# Reshaping a nanobody against an archaeal sterol carrier protein

The target is a sterol carrier protein from Archaea, or possibly one domain of it. The site is mostly helical, with a hydrophobic patch bordered by charged side chains.

Target sequence: MKEILQELVDKFNAKDDPRKEKIKDLRRTIVIRFTDDGTYNFKLEDAKLSDVEEGEIQADILVETTTQIFKDILDKKEDALTAYLTKKIKIKAKLMDKLLLSDLLK

Starting nanobody: QVQLVESGGGLVQPGGSLRLSCVDSRSIAGYTYLNWYRQAPGKERELVAALINGITAFYADSVKGRFTISRDNAKNTVYLQMRDLKPEDTAVYYCNLAKRGELLDAPWGQGTQVTVSS

A model of the two together, with the target as the first chain:
Amino acid sequence: MKEILQELVDKFNAKDDPRKEKIKDLRRTIVIRFTDDGTYNFKLEDAKLSDVEEGEIQADILVETTTQIFKDILDKKEDALTAYLTKKIKIKAKLMDKLLLSDLLK
Amino acid sequence: QVQLVESGGGLVQPGGSLRLSCVDSRSIAGYTYLNWYRQAPGKERELVAALINGITAFYADSVKGRFTISRDNAKNTVYLQMRDLKPEDTAVYYCNLAKRGELLDAPWGQGTQVTVSS
Repeated sequence: MKEILQELVDKFNAKDDPRKEKIKDLRRTIVIRFTDDGTYNFKLEDAKLSDVEEGEIQADILVETTTQIFKDILDKKEDALTAYLTKKIKIKAKLMDKLLLSDLLK
Repeated sequence: QVQLVESGGGLVQPGGSLRLSCVDSRSIAGYTYLNWYRQAPGKERELVAALINGITAFYADSVKGRFTISRDNAKNTVYLQMRDLKPEDTAVYYCNLAKRGELLDAPWGQGTQVTVSS
């Protein structure tokens, strides 16, 4: 999962996306816990994501899911908001951060 | 500019019913997410109902079985039918309509106040 997450980070950082202007001042620690794999963390700052590290740290945004559900979202076989609402993905975050995650995973 | 107008709120006794409306100046047929939120005083705004791709409805556990989301594409209107209203349903209700990947960008309306008092 670390390699897949690092690819997501690299794709996000490489995008020239005007929507990054609205998150430029945002600072967030993101933790993704895979129930069938490990736990990983990365940070959002200056509209960029840090490299992926292993381990649990204190998070602003905590995501818990399986590797298969996460891959299905990335492959667009599952809608991120639908997965959240059907409890396939558990997210502990403020509402605006949940909307941010939903938009980032497209 | 997008204009969202929520309406249909009011003062109602416990056990009562209200139907909220959300009228958009745009055609709602092109939107992936037709969502209703609420915000009680001093609390964070929360999702109460979502209609995704015009087909699949989801509800917060606190309102499931009492609220029904629907739409009328011909009228560019999203509805929230609320039944068996309780004092804890007291809040300002907002609709928010978005295309895929645009949830964060979608503008908010003024909301409509729902007050449930015994």

Numbering is sequential along each chain and follows no antibody scheme. None of these binders has been made or tested, so all structures and binding effects are predictions.

Initially, the nanobody's CDR1 and CDR2 loops cover target Asp79, Leu81, Thr82 and Leu85, while its framework reaches Leu95. CDR3 runs along target Asp103 and pairs charges with Asp79 and Lys22. Each candidate carries replacements in the binder and is compared with the reference, the best design so far.

## Asn35→Ala/Leu103→Pro

This candidate ranks lower than the starting design. In CDR1, Asn35 only grazes target Leu81, whereas CDR3's Leu103 rests on target Leu99 and hydrogen-bonds to Asp103 through its backbone. Proline lacks an amide hydrogen and restricts the loop, which may explain why no reliable pose emerges.

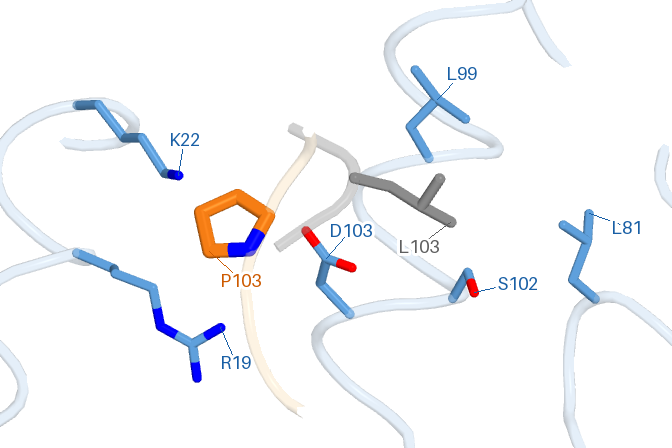
Leu103→Pro overlaid on the earlier pose near target Leu99 and Asp103, with the old side chain gray, the new one orange and target residues blue. Each close-up shows one of several predicted models, with close polar atoms joined by dashes; some don't hold up in repeat predictions, and the text doesn't count them.

## Tyr33→Phe/Asn35→His

The predicted effect is negative. CDR1's Tyr33 lies against target Asp79 and Leu81 and hydrogen-bonds to Asp79. Phenylalanine drops the hydroxyl, while histidine adds bulk near Leu81. With the placement uncertain, neither replacement can be singled out.

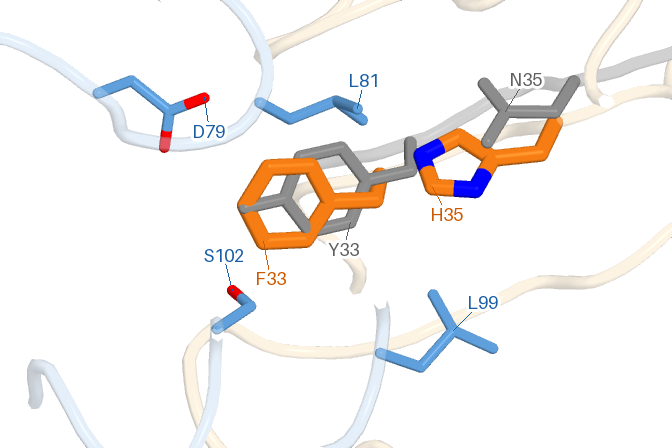
Tyr33→Phe/Asn35→His with target Asp79, Leu81 and Leu99.

## Phe58→Tyr/Glu102→Ile

The pair is predicted to be deleterious. CDR2's Phe58 covers target Thr82, Leu85 and Thr86, and CDR3's Glu102 binds Asp103 through its backbone. A hydroxyl might fit the first spot poorly, or a branched side chain might strain the loop, but no dependable pose settles the question.

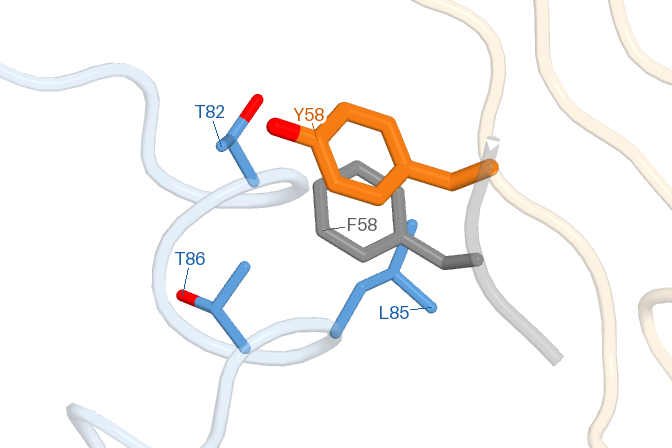
Phe58→Tyr beside target Thr82, Leu85 and Thr86.

## Phe58→Tyr/Gly101→Glu

This candidate is expected to be a weaker binder. The backbone of CDR3's Gly101 hydrogen-bonds to target Arg19, and glutamate would reduce its flexibility while adding charge near Asp103. The pose is unresolved. Tyr58 appears in both this candidate and the previous one, but never alone, so its role stays open.

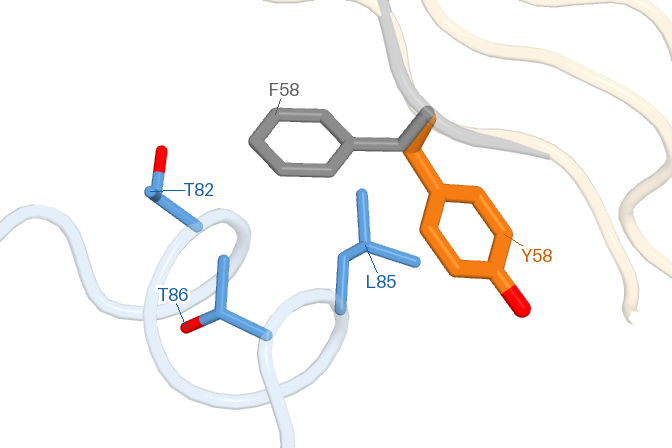
Phe58→Tyr superimposed on the earlier pose, with target Thr82, Leu85 and Thr86.

## Tyr33→Leu/Glu102→Leu

The combination ranks lower. Leucine cannot reproduce Tyr33's hydrogen bond to target Asp79. At binder position 102, it offers a greasy side chain where the contact with target Asp103 uses only backbone. Either could matter, and no convincing complex is modelled.

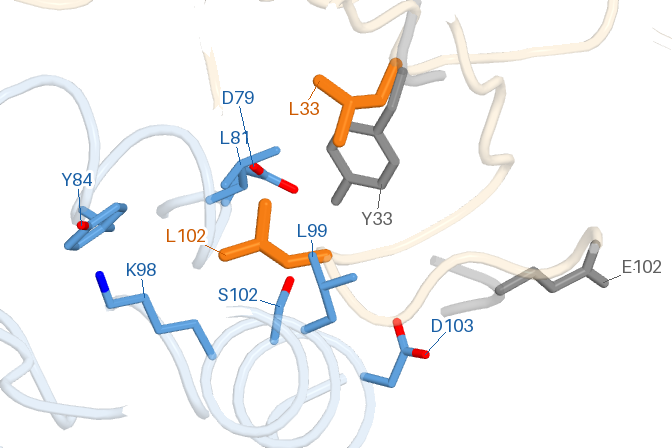
Tyr33→Leu/Glu102→Leu placed on the earlier pose near target Asp79, Leu81 and Asp103.

## Ile52→Trp/Leu103→Tyr

Weaker binding is predicted. CDR2's Ile52 sits against target Leu81 and Thr82, and binder Leu103 against Leu99. Both become large aromatics, and the nanobody finds no clear placement. Crowding is possible, though the contacts cannot establish it.

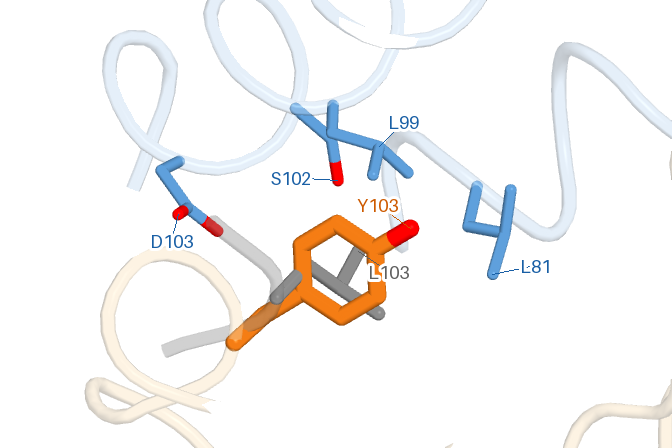
Leu103→Tyr overlaid on the earlier pose among target Leu81, Leu99 and Asp103.

## Tyr33→Met/Leu103→Tyr

This candidate is expected to be a stronger binder and becomes the reference. Met33 gives up the hydrogen bond to target Asp79 and lies along Leu81, Thr82 and Leu85. Binder Tyr103 takes over that bond, keeps the contacts with target Leu99 and Asp103, and reaches Leu81 and Ser102. The framework loses some of its hold on target Leu95.

The replacements seem complementary: a flexible, nonpolar chain covers the leucines while a hydroxyl serves the aspartate. Since Tyr103 is accommodated here, Trp52 or the retained Tyr33 may have been the previous obstacle.

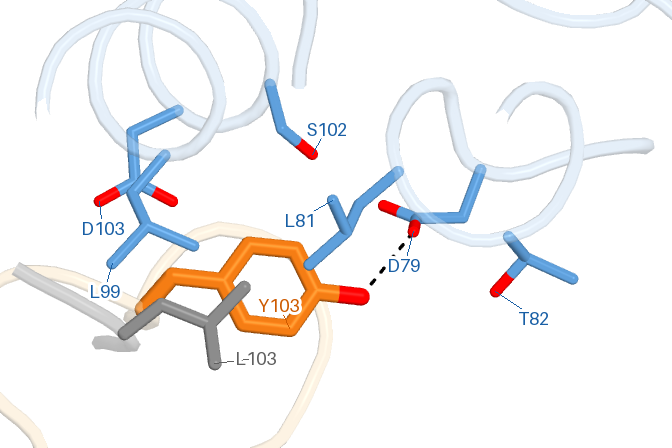
Leu103→Tyr with target Asp79, Leu81, Leu99 and Asp103.

## Met33→Tyr/Phe58→Leu

The predicted effect is positive, and both replacements carry forward. The pose shifts. The restored Tyr33 still touches target Leu81, but now hydrogen-bonds to Asp103. Where Phe58 met target Leu85, Leu58 meets Leu95. Framework Tyr37 moves onto target Met96, and framework Leu47 onto Leu95 and Met96.

The gain may come from this new seating on the hydrophobic patch, which cannot be credited to either replacement alone.

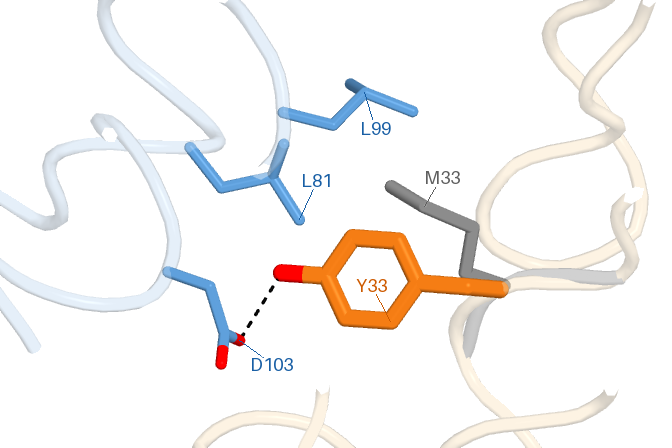
Met33→Tyr near target Leu81, Leu99 and Asp103, with the old binder laid onto the new pose.

## Arg100→Asn/Asp105→Tyr

This candidate ranks far lower. In the reference CDR3, Arg100 forms salt bridges with target Asp79 and Asp103, and Asp105 forms one with Lys22. Both replacements are uncharged, so the lack of a credible pose plausibly reflects lost charge pairing.

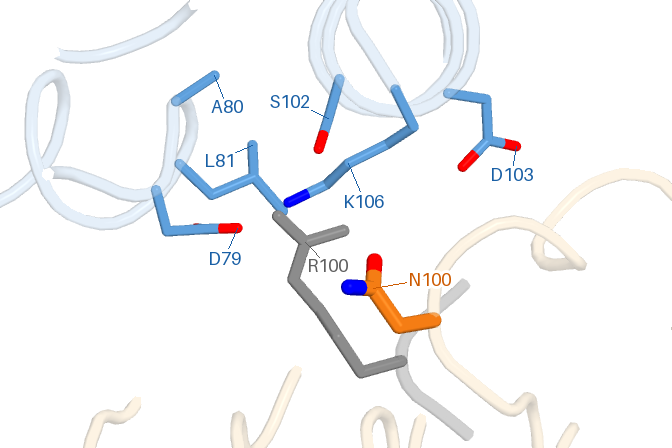
Arg100→Asn among target Asp79, Ser102, Asp103 and Lys106.

## Leu104→Tyr/Asp105→Thr

A much weaker binder is expected. CDR3's Leu104 nestles against target Lys22, Ile23 and Leu100, where tyrosine may be too bulky. Threonine also removes the charge facing Lys22. The resulting pose is too uncertain to separate these effects.

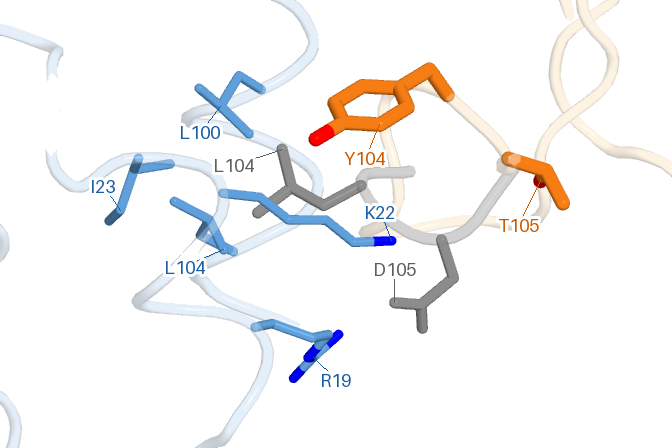
Leu104→Tyr/Asp105→Thr superimposed on the earlier pose near target Lys22, Ile23 and Leu100.

## Arg100→Ser/Gly101→Ser

The pair is predicted to be strongly deleterious, with no settled pose. Serine has neither arginine's reach nor its charge for target Asp79 and Asp103. A side chain at binder position 101 may also disturb the backbone's hydrogen bonds to target Arg19 and Asp103.

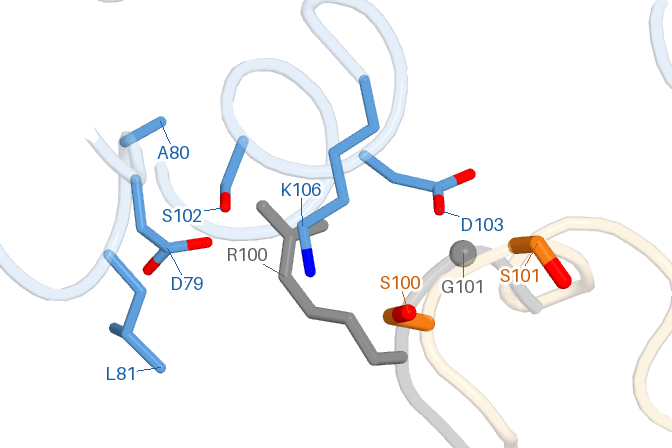
Arg100→Ser/Gly101→Ser beside target Asp79, Asp103 and Lys106.

## Ala57→Gly/Glu102→Gly/Tyr103→Leu

This set is predicted to be beneficial and becomes the reference. CDR2 position 57 makes no lasting contact before or after. Gly102 keeps the backbone bond to target Asp103 while removing a nearby negative charge. Binder Leu103 preserves the tyrosine's contacts with target Leu99, Leu100 and Asp103 and adds Met96.

Binder Tyr33 also gains target Leu99, although CDR3 loses touch with Arg19 and Ile23. Reduced repulsion and better nonpolar packing are both plausible, but no replacement is isolated.

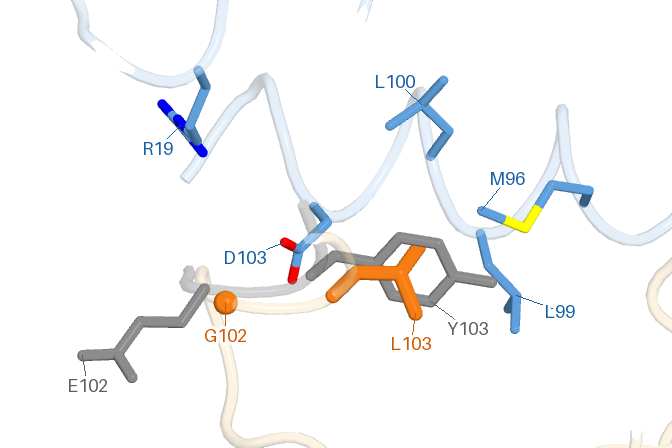
Glu102→Gly/Tyr103→Leu with target Met96, Leu99, Leu100 and Asp103.

## Asn35→Phe/Thr56→Ser/Gly101→Thr

The predicted effect is strongly negative. Phenylalanine adds a ring where Asn35 just brushes target Leu99, and serine removes a methyl group where CDR2's Thr56 meets Leu85. Threonine may constrain the backbone with which Gly101 binds target Asp103. No trustworthy pose shows which matters most.

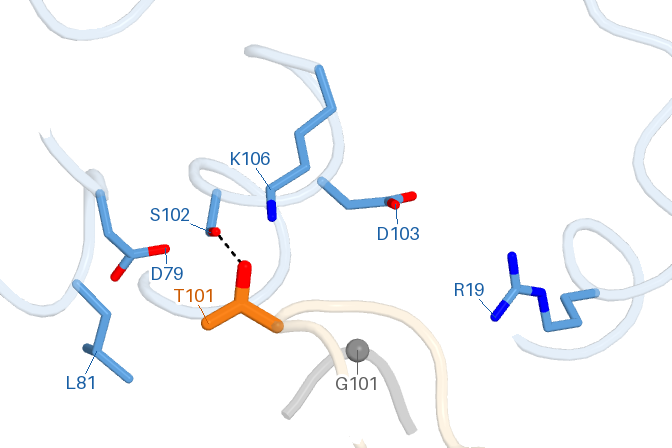
Gly101→Thr near target Arg19, Ser102 and Asp103.

## Tyr33→Asn/Ile52→Phe/Arg100→Leu

This candidate ranks far below the reference and cannot be placed reliably. Asparagine offers less surface than Tyr33, and phenylalanine may crowd Ile52's spot among target Leu81, Leu85 and Leu99. Leucine forfeits Arg100's salt bridges to target Asp79 and Asp103, a likely contributor.

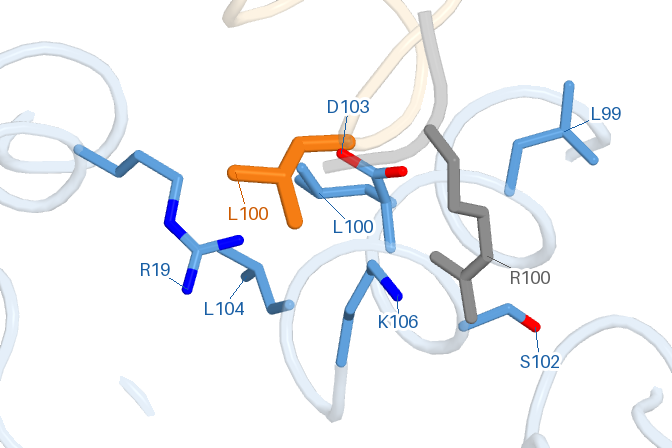
Arg100→Leu overlaid on the earlier pose near target Ser102, Asp103 and Lys106.

## Tyr33→Gly/Tyr59→Leu

Binding is expected to be much weaker. Glycine removes the ring lying on target Leu81 and Leu99, along with the hydroxyl bonded to Asp103. CDR2's Tyr59 only skims target Leu95, so position 33 is the likelier cause, although the uncertain pose leaves room for a structural role at 59.

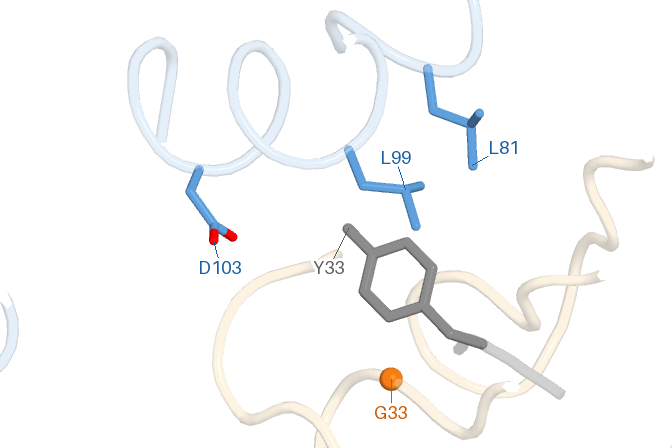
Tyr33→Gly beside target Leu81, Leu99 and Asp103.

## Leu58→Glu/Asp105→Asn

The pair is predicted to be neutral, so the reference stays. Glu58 trades contact with target Leu95 for packing and a hydrogen bond with Tyr84. Asn105 loses the salt bridge and hardly reaches target Lys22, while binder Arg100 regains a bond to the backbone of Asp103. Gains and losses may cancel, or both positions may simply be tolerant.

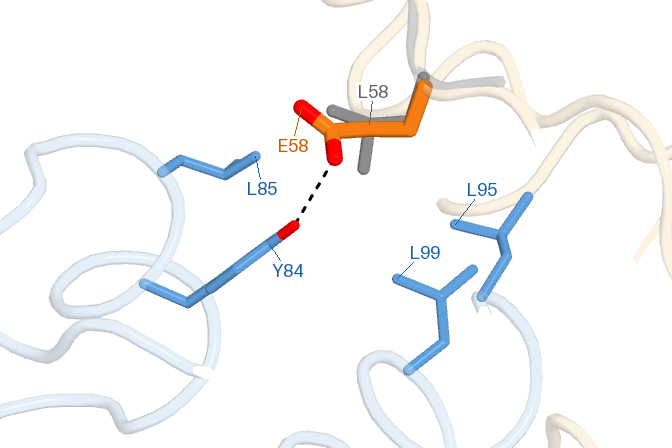
Leu58→Glu with target Tyr84, Leu85 and Leu95.

## The resulting design

The best design is the candidate that introduced Ala57→Gly/Glu102→Gly/Tyr103→Leu. It ranks far higher than the start, and its modelled interface is confident. Because positions 33 and 103 revert, the net change is Ala57→Gly/Phe58→Leu/Glu102→Gly.

Final nanobody: QVQLVESGGGLVQPGGSLRLSCVDSRSIAGYTYLNWYRQAPGKERELVAALINGITGLYADSVKGRFTISRDNAKNTVYLQMRDLKPEDTAVYYCNLAKRGGLLDAPWGQGTQVTVSS

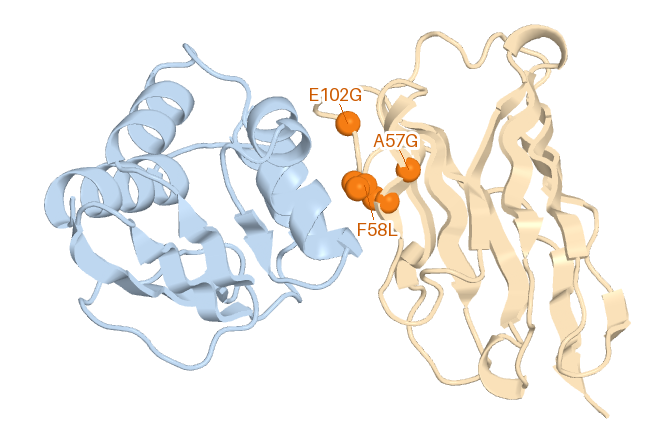
The whole final complex, with the target pale blue, the binder pale orange and side chains that differ from the start as orange spheres.

## What this target wants from a binder

The predictions favor nonpolar coverage of target Leu81, Leu85, Leu95, Met96, Leu99 and Leu100. Binder Ile52, Leu103 and Leu104 supply aliphatic side chains, supported by Tyr37, Leu47 and Thr56. Position 33 suits a sizeable residue: tyrosine in the final pose, where it also bonds to target Asp103, or methionine alongside Tyr103 in the earlier one.

At the polar border, they favor binder Arg100 between target Asp79 and Asp103, followed by glycines at 101 and 102 whose backbone engages Asp103. The edges appear more flexible: binder Leu58 with Asp105 ranks about level with Glu58 and Asn105, so the salt bridge to target Lys22 is not indispensable.

The predictions argue against removing Arg100, adding a side chain at binder position 101, cutting 33 down to a small residue, or placing aromatics at 52 or 104 or proline at 103. Each of these appears only alongside other replacements, so these cautions remain inferences.